Engineer: How can a small helical binder cover a site that mixes greasy side chains, exposed backbone and charges? The target is a HEAT repeat protein from Rikenellaceae.

Target: MLNDLSFEEVLCRTCSKVEMQAITEVVCQHPERINEVWALANSSIPNAWRAAWALAHINEKNSQLLIPYLAEIADIVTTTKNLSIKRELLKILILHPLPDEPSGVLLDSCFETVTSNLVPVGLRMYAMSMVAKYCDKYPELIPEFVAVLETILAEPPSVGMKGWASRLVQQLSQNKKLNGNRRKRL

Starting minibinder: MSIKEALKIVLEEAKDNISSDDYQKIQDVIDDYDDDSFFSQFNVYMKVYEYLGDEQLKRFFSLLD

Co-folded model of the target and the binder:
Amino acid sequence: MLNDLSFEEVLCRTCSKVEMQAITEVVCQHPERINEVWALANSSIPNAWRAAWALAHINEKNSQLLIPYLAEIADIVTTTKNLSIKRELLKILILHPLPDEPSGVLLDSCFETVTSNLVPVGLRMYAMSMVAKYCDKYPELIPEFVAVLETILAEPPSVGMKGWASRLVQQLSQNKKLNGNRRKRL
Amino acid sequence: MSIKEALKIVLEEAKDNISSDDYQKIQDVIDDYDDDSFFSQFNVYMKVYEYLGDEQLKRFFSLLD
């Protein structure tokens, strides 16, 4: 019954919270069906962003299923003009370790997103987390990122951005607490 | 104070302003939180932002200080 669920029909017409949970459960039980969601996210349909949203939900339930797609996800984040797709794919990248040789183009795109007043605050916050992840791997980036964060603190776009930027500056200034003291959980 | 303690406080402050489903989602985040890594902390921050809103995120950060 759930095994026969048409992902395209659900994602293209209506996708309630309940329907998103159903897609997520079907994919977690039948991992090969993630290919259908991936294909829809990369399609030209108007609601392709809903497929990226489903991928982000699937990633929260079982992040291992997204590992084969991470390199392509990073590329799409740097090239997409669809801010909803960018947001949902950044949610995925944030929950995975950086590769051994991370993309510099992705880093540049994230810095641009952090400083842009043309994109939603939530997307800027996700980009801030990605730059922080790069700073954990490449501490020499910290001075540049802190300078950007202090510009944000001078004129914060929201109270949440102020709080997050303040916390990041504090954490980056300490440097040695970025990865915490406990085992990472996914 | 700890992430868990702060999250419990902001959830209870917000409970009359959110759905029972959203309350349970944050309660599940509290129950499952056992890792203070920077990125686990960020996931909590975004859950607070998305479900409880910007003012509760500010309150949450003030409790962590």
């Amino acid at each position: 019954m759930l095994n026969d669920l048409s992902f395209e029909e659900v994602l293209c017409r209506t996708c309630s919270k309940v329907e998103m949970q159903a897609i997520t459960e079907v994919v977690c039980q039948h991992p090969e069906r993630i290919n259908e969601v991936w294909a829809l996210a990369n399609s030209s349909i108007p609601n392709a962003w809903r497929a990226a949203w489903a991928l982000a939900h699937i990633n929260e339930k079982n992040s291992q299923l997204l590992i084969p797609y991470l390199a392509e996800i990073a590329d799409i984040v740097t090239t997409t003009k669809n801010l909803s797709i960018k947001r949902e794919l950044l949610k995925i990248l944030i929950l995975h370790p950086l590769p051994d040789e991370p993309s510099g183009v992705l880093l540049d795109s994230c810095f641009e997103t952090v400083t842009s007043n043309l994109v939603p605050v939530g997307l800027r916050m996700y980009a801030m987390s990605m730059v922080a992840k790069y700073c954990d791997k490449y501490p020499e980036l910290i001075p540049e990122f802190v300078a950007v964060l202090e510009t944000i603190l001078a004129e914060p776009p929201s109270v949440g951005m102020k709080g997050w930027a303040s916390r990041l500056v504090q954490q980056l200034s300490q440097n040695k607490k970025l990865n915490g003291n406990r085992r990472k959980r996914l | 104070m700890s992430i868990k303690e702060a999250l419990k406080i902001v959830l209870e402050e917000a409970k009359d302003n959110i759905s029972s489903d959203d309350y349970q989602k944050i309660q599940d985040v509290i129950d499952d939180y056992d890792d203070d890594s920077f990125f686990s902390q960020f996931n909590v921050y975004m859950k607070v932002y998305e479900y409880l809103g910007d003012e509760q995120l500010k309150r949450f950060f003030s409790l962590l200080d």

Analyst: It must shield the nonpolar surface while leaving polar groups a partner or access to water. Every structure here, and every gain, loss or lack of change, is a computed estimate rather than a measurement. Each round alters the baseline, the best binder so far.

Engineer: What do V29I and F42M do?

Analyst: Val29 has no steady target contact, while Phe42, on helix 3, lies against target Ile94, Met125, Tyr126, Ser129 and Trp164. The pair comes out far ahead in the prediction and becomes the baseline. Met42 keeps only Ser129 and Trp164, Ile29 stays off the interface, and the pose shifts, bringing binder Ile3 onto Trp164. The repositioning may help, but neither swap can be credited alone.

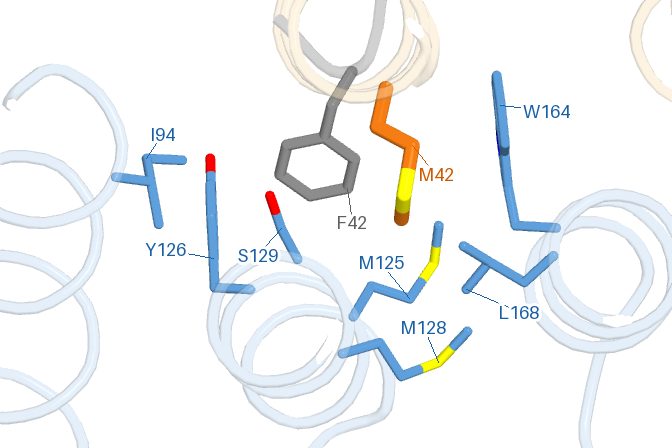
F42M near target Ile94, Tyr126 and Trp164, with the old side chain gray, the new one orange and target residues blue. Here and below, any dashes link polar atoms that lie close in one sampled model; some don't hold up in repeat predictions, and the text doesn't count them.

Engineer: And F39E?

Analyst: Phe39 rests on target Ala132, Lys133 and Asp136. Predicted binding is greatly reduced, so Phe39 stays. Glutamate forms a salt bridge with Lys133 in a shifted pose, which probably cannot repay the lost ring packing.

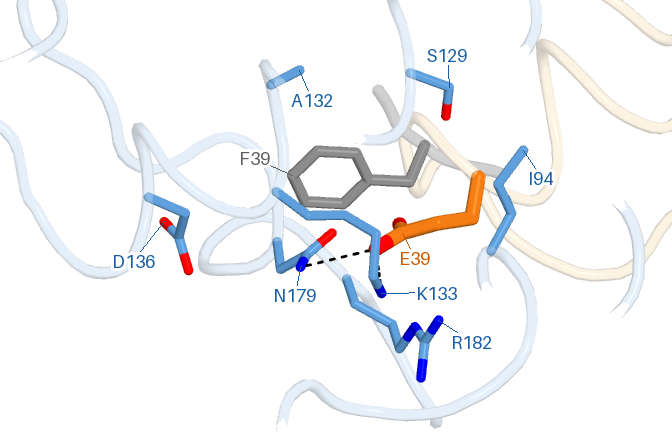
F39E beside target Ala132, Lys133 and Asp136.

Engineer: What about D36N, Q41N and F61Y?

Analyst: Asp36 has no steady partner, and Gln41 hydrogen-bonds to target Arg167. Phe61, on helix 4, covers target Val159, Gly160, Gly163, Trp164 and Arg167. The set is expected to hurt badly and is dropped. No reliable pose emerges. Tyrosine's hydroxyl may fit poorly against the glycines, though the other swaps could contribute.

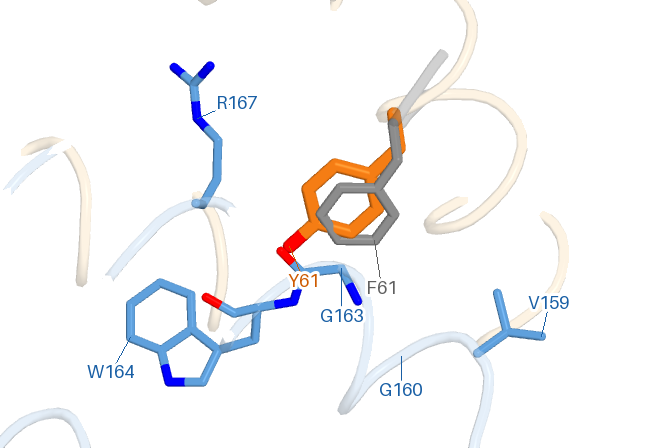
F61Y with target Gly160, Gly163 and Trp164.

Engineer: How do S37L and L57T fare?

Analyst: Ser37, in a loop, makes no lasting contact, while Leu57 touches target Val159. The pair falls far behind in the prediction and is discarded. The binder's placement becomes uncertain. Threonine might weaken helix 4 and its packing, but its effect isn't isolated.

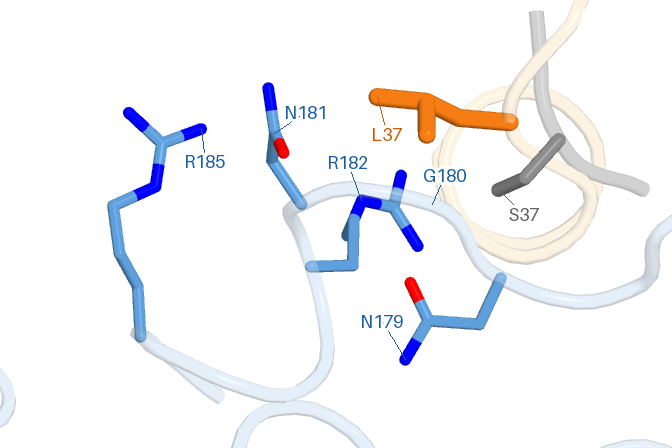
S37L near target Asn179, Gly180 and Asn181.

Engineer: What does Y49L change?

Analyst: Tyr49, on helix 3, only grazes target Gly122. Predicted binding is reduced, so tyrosine remains. Leucine finds no steady partner, while binder residues 37 to 39 gain contacts with target Leu178 and Asn179. The contacts don't explain the loss.

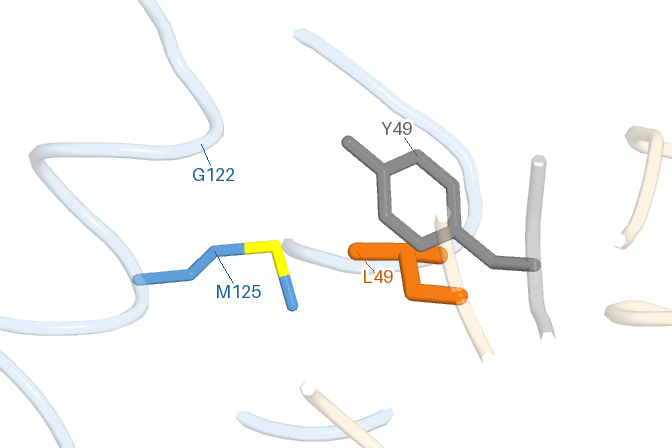
Y49L beside target Gly122 and Met125.

Engineer: Take D35A, F38M and S62E.

Analyst: Only Phe38 engages the target, at Trp164, Arg167, Leu168 and Gln171. This round comes out behind in the prediction, and the baseline stands. The pose moves, and Met38 merely brushes target Ala132, Leu168, Gln171 and Leu172. Looser packing is a plausible cause, though three swaps came together.

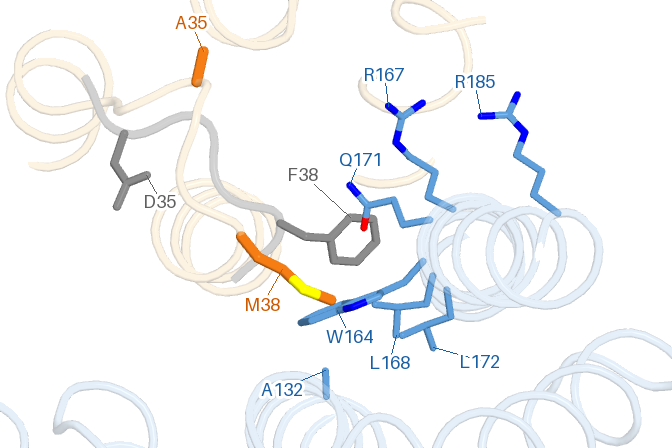
F38M and D35A with target Trp164, Leu168 and Gln171.

Engineer: And D35E, K47G and K58R?

Analyst: Asp35 is off the interface, Lys47 just reaches target Glu60, and Lys58 leans on target Val159. The swaps are expected to hurt substantially and aren't kept. Arg58 retains Val159, while Glu35 and Gly47 lack steady contacts. The shifted binder gains salt bridges, but its Ile3 and Phe38 leave target Trp164. That loss may matter more, and glycine may also loosen helix 3.

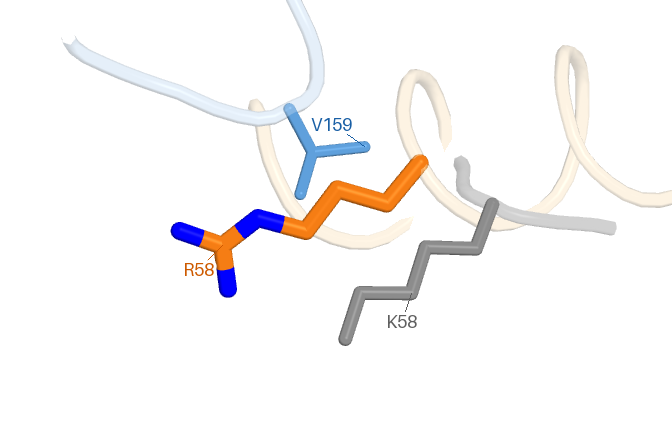
K58R next to target Val159.

Engineer: What happens with K58I and F61L?

Analyst: Both old residues touch target Val159, and Phe61 also spans the neighboring glycine patch. Predicted binding drops sharply, leaving the baseline in place. There is no dependable pose to inspect. Leucine may lack the flat face this patch suits, though K58I could share the blame.

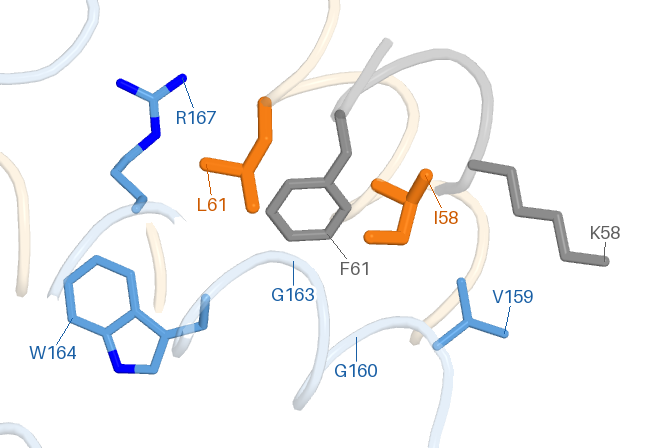
F61L and K58I near target Val159, Gly160 and Gly163.

Engineer: How about L64Y?

Analyst: Leu64, in the binder's tail, contacts target Arg167. The swap is expected to help and joins the baseline. Tyr64 reaches both Arg167 and target Trp164, so the larger ring probably extends the packed surface.

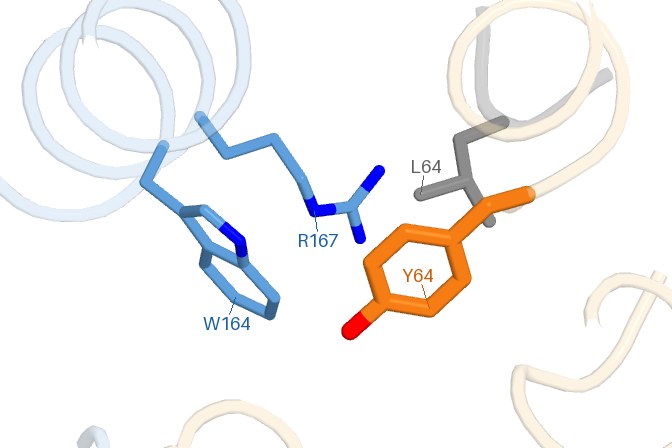
L64Y beside target Trp164 and Arg167.

Engineer: What of D22N, F61E and D65E?

Analyst: Asp22 has no steady contact now, Phe61 covers the glycine patch, and Asp65 skims target Arg167. The trio lands far behind in the prediction and is set aside. No pose is trustworthy. Burying a charge at position 61 would likely be costly, though this round cannot separate the swaps.

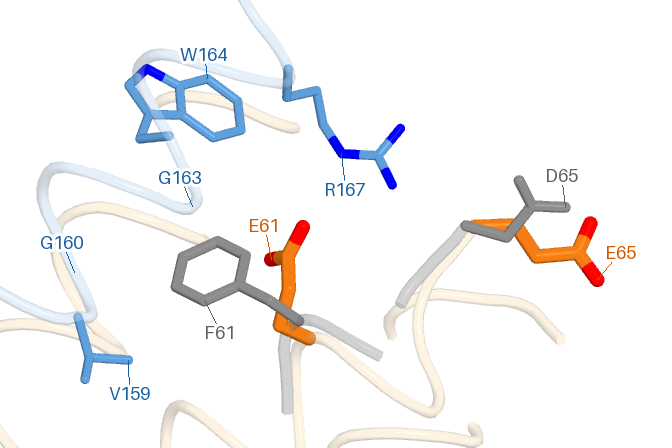
F61E and D65E with target Gly160, Trp164 and Arg167.

Engineer: And F61M alone?

Analyst: Here Phe61 sits on target Val159, Gly160, Gly163 and Trp164. Predicted binding is much reduced, so Phe61 stays. Methionine yields no convincing placement, suggesting that hydrophobicity isn't enough. Glycines leave helix backbone exposed, and a rigid ring can lie flat against it.

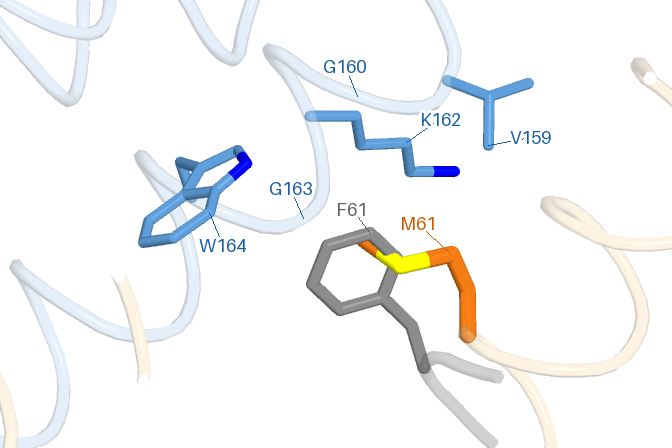
F61M near target Val159, Gly160, Gly163 and Trp164.

Engineer: What does F61T do?

Analyst: It replaces the same ring on the same patch. It is expected to hurt greatly and is rejected. Thr61 only grazes target Val159 and Gly163, the pose shifts, and binder Tyr64 loses target Trp164. Threonine seems too small to cover this surface.

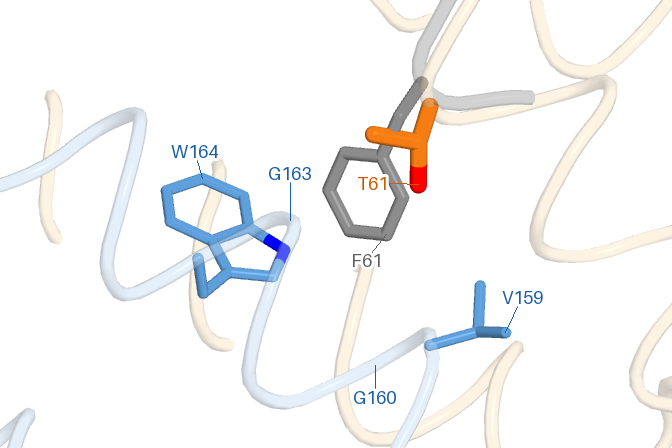
F61T with target Val159, Gly163 and Trp164.

Engineer: Consider M42I, M46V and D54V.

Analyst: Met42 touches target Met125, Ser129 and Trp164; Met46 touches target Gly122, Met125 and Tyr126; Asp54 meets target Val159. The combination trails the baseline by far in the prediction and is dropped. Ile42 and Val46 keep those partners, but binder positions 54, 57 and 58 all lose Val159. That may explain it, as may adding three beta-branched residues, which helices tend to disfavor.

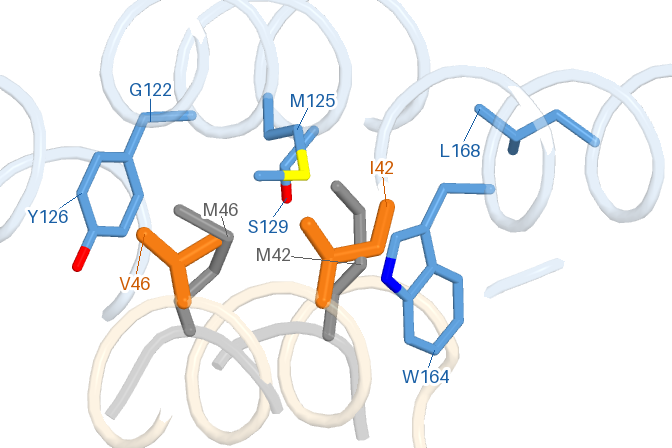
M42I and M46V beside target Gly122, Met125, Tyr126 and Trp164.

Engineer: What about M42F?

Analyst: Met42 still contacts target Met125, Ser129 and Trp164. Predicted binding is improved, and the swap is kept. The restored ring adds target Ile94 and Tyr126, probably filling the space better. The first round's gain may therefore have come from V29I, although L64Y has since changed the background.

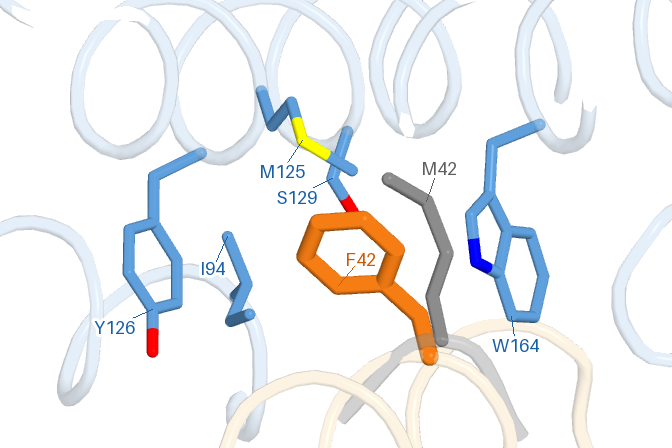
M42F among target Ile94, Met125, Tyr126, Ser129 and Trp164.

Engineer: And Y33A, Q41K and K47N?

Analyst: Tyr33 has no steady contact, Gln41 brushes target Trp164, and Lys47 forms a salt bridge with target Glu60. The set comes out ahead in the prediction and is carried forward. Ala33 and Lys41 add no contacts, but Asn47 hydrogen-bonds to target Glu60 and Lys91. An amide both donates and accepts, which may suit these opposite charges. Binder Asp32 also pairs with target Lys61, and Phe61 regains target Arg167, so the credit is uncertain.

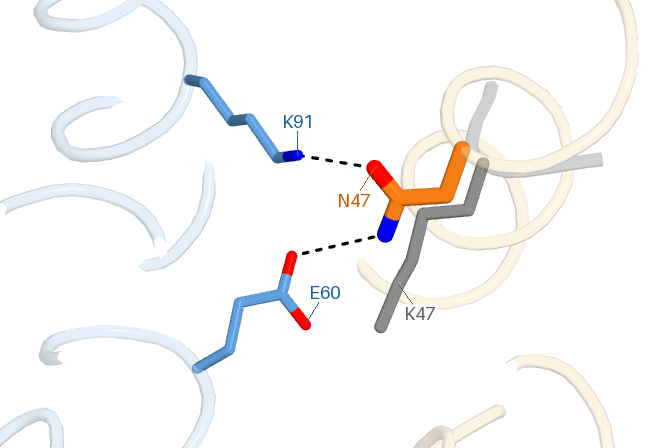
K47N with target Glu60 and Lys91.

Engineer: Which design is best overall?

Analyst: That last one, far ahead of the start in the prediction. It carries V29I, Y33A, Q41K, K47N and L64Y, with Phe42 restored.

Final sequence: MSIKEALKIVLEEAKDNISSDDYQKIQDIIDDADDDSFFSKFNVYMNVYEYLGDEQLKRFFSLYD

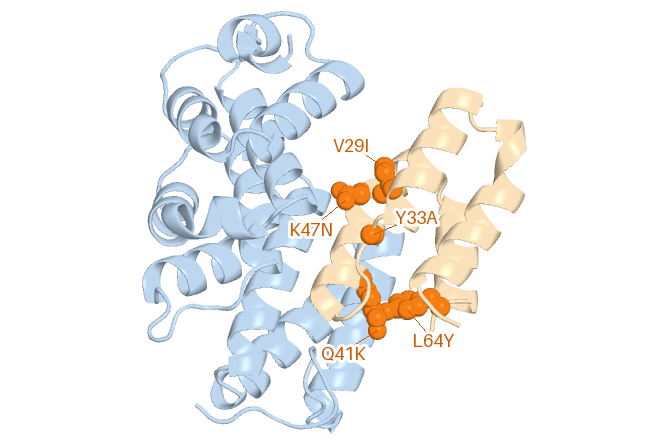
The final complex, with the target pale blue, the binder pale orange and side chains that differ from the start as orange spheres.

Engineer: What does this target want from a binder?

Analyst: The predictions favor aromatic rings around target Trp164: binder Phe61 on the glycine patch, Phe42 reaching target Ile94 and Tyr126, Tyr64 against target Arg167 and, less certainly, Phe38. They also favor binder Phe39 over target Ala132 and Lys133, and keeping Tyr49 despite its sparse contacts. Combined swaps tentatively support an amide at binder position 47 and keeping helix 4 against target Val159. They argue against replacing Phe61, trading ring packing for a salt bridge and, more tentatively, putting glycine or beta-branched residues in helices 3 and 4.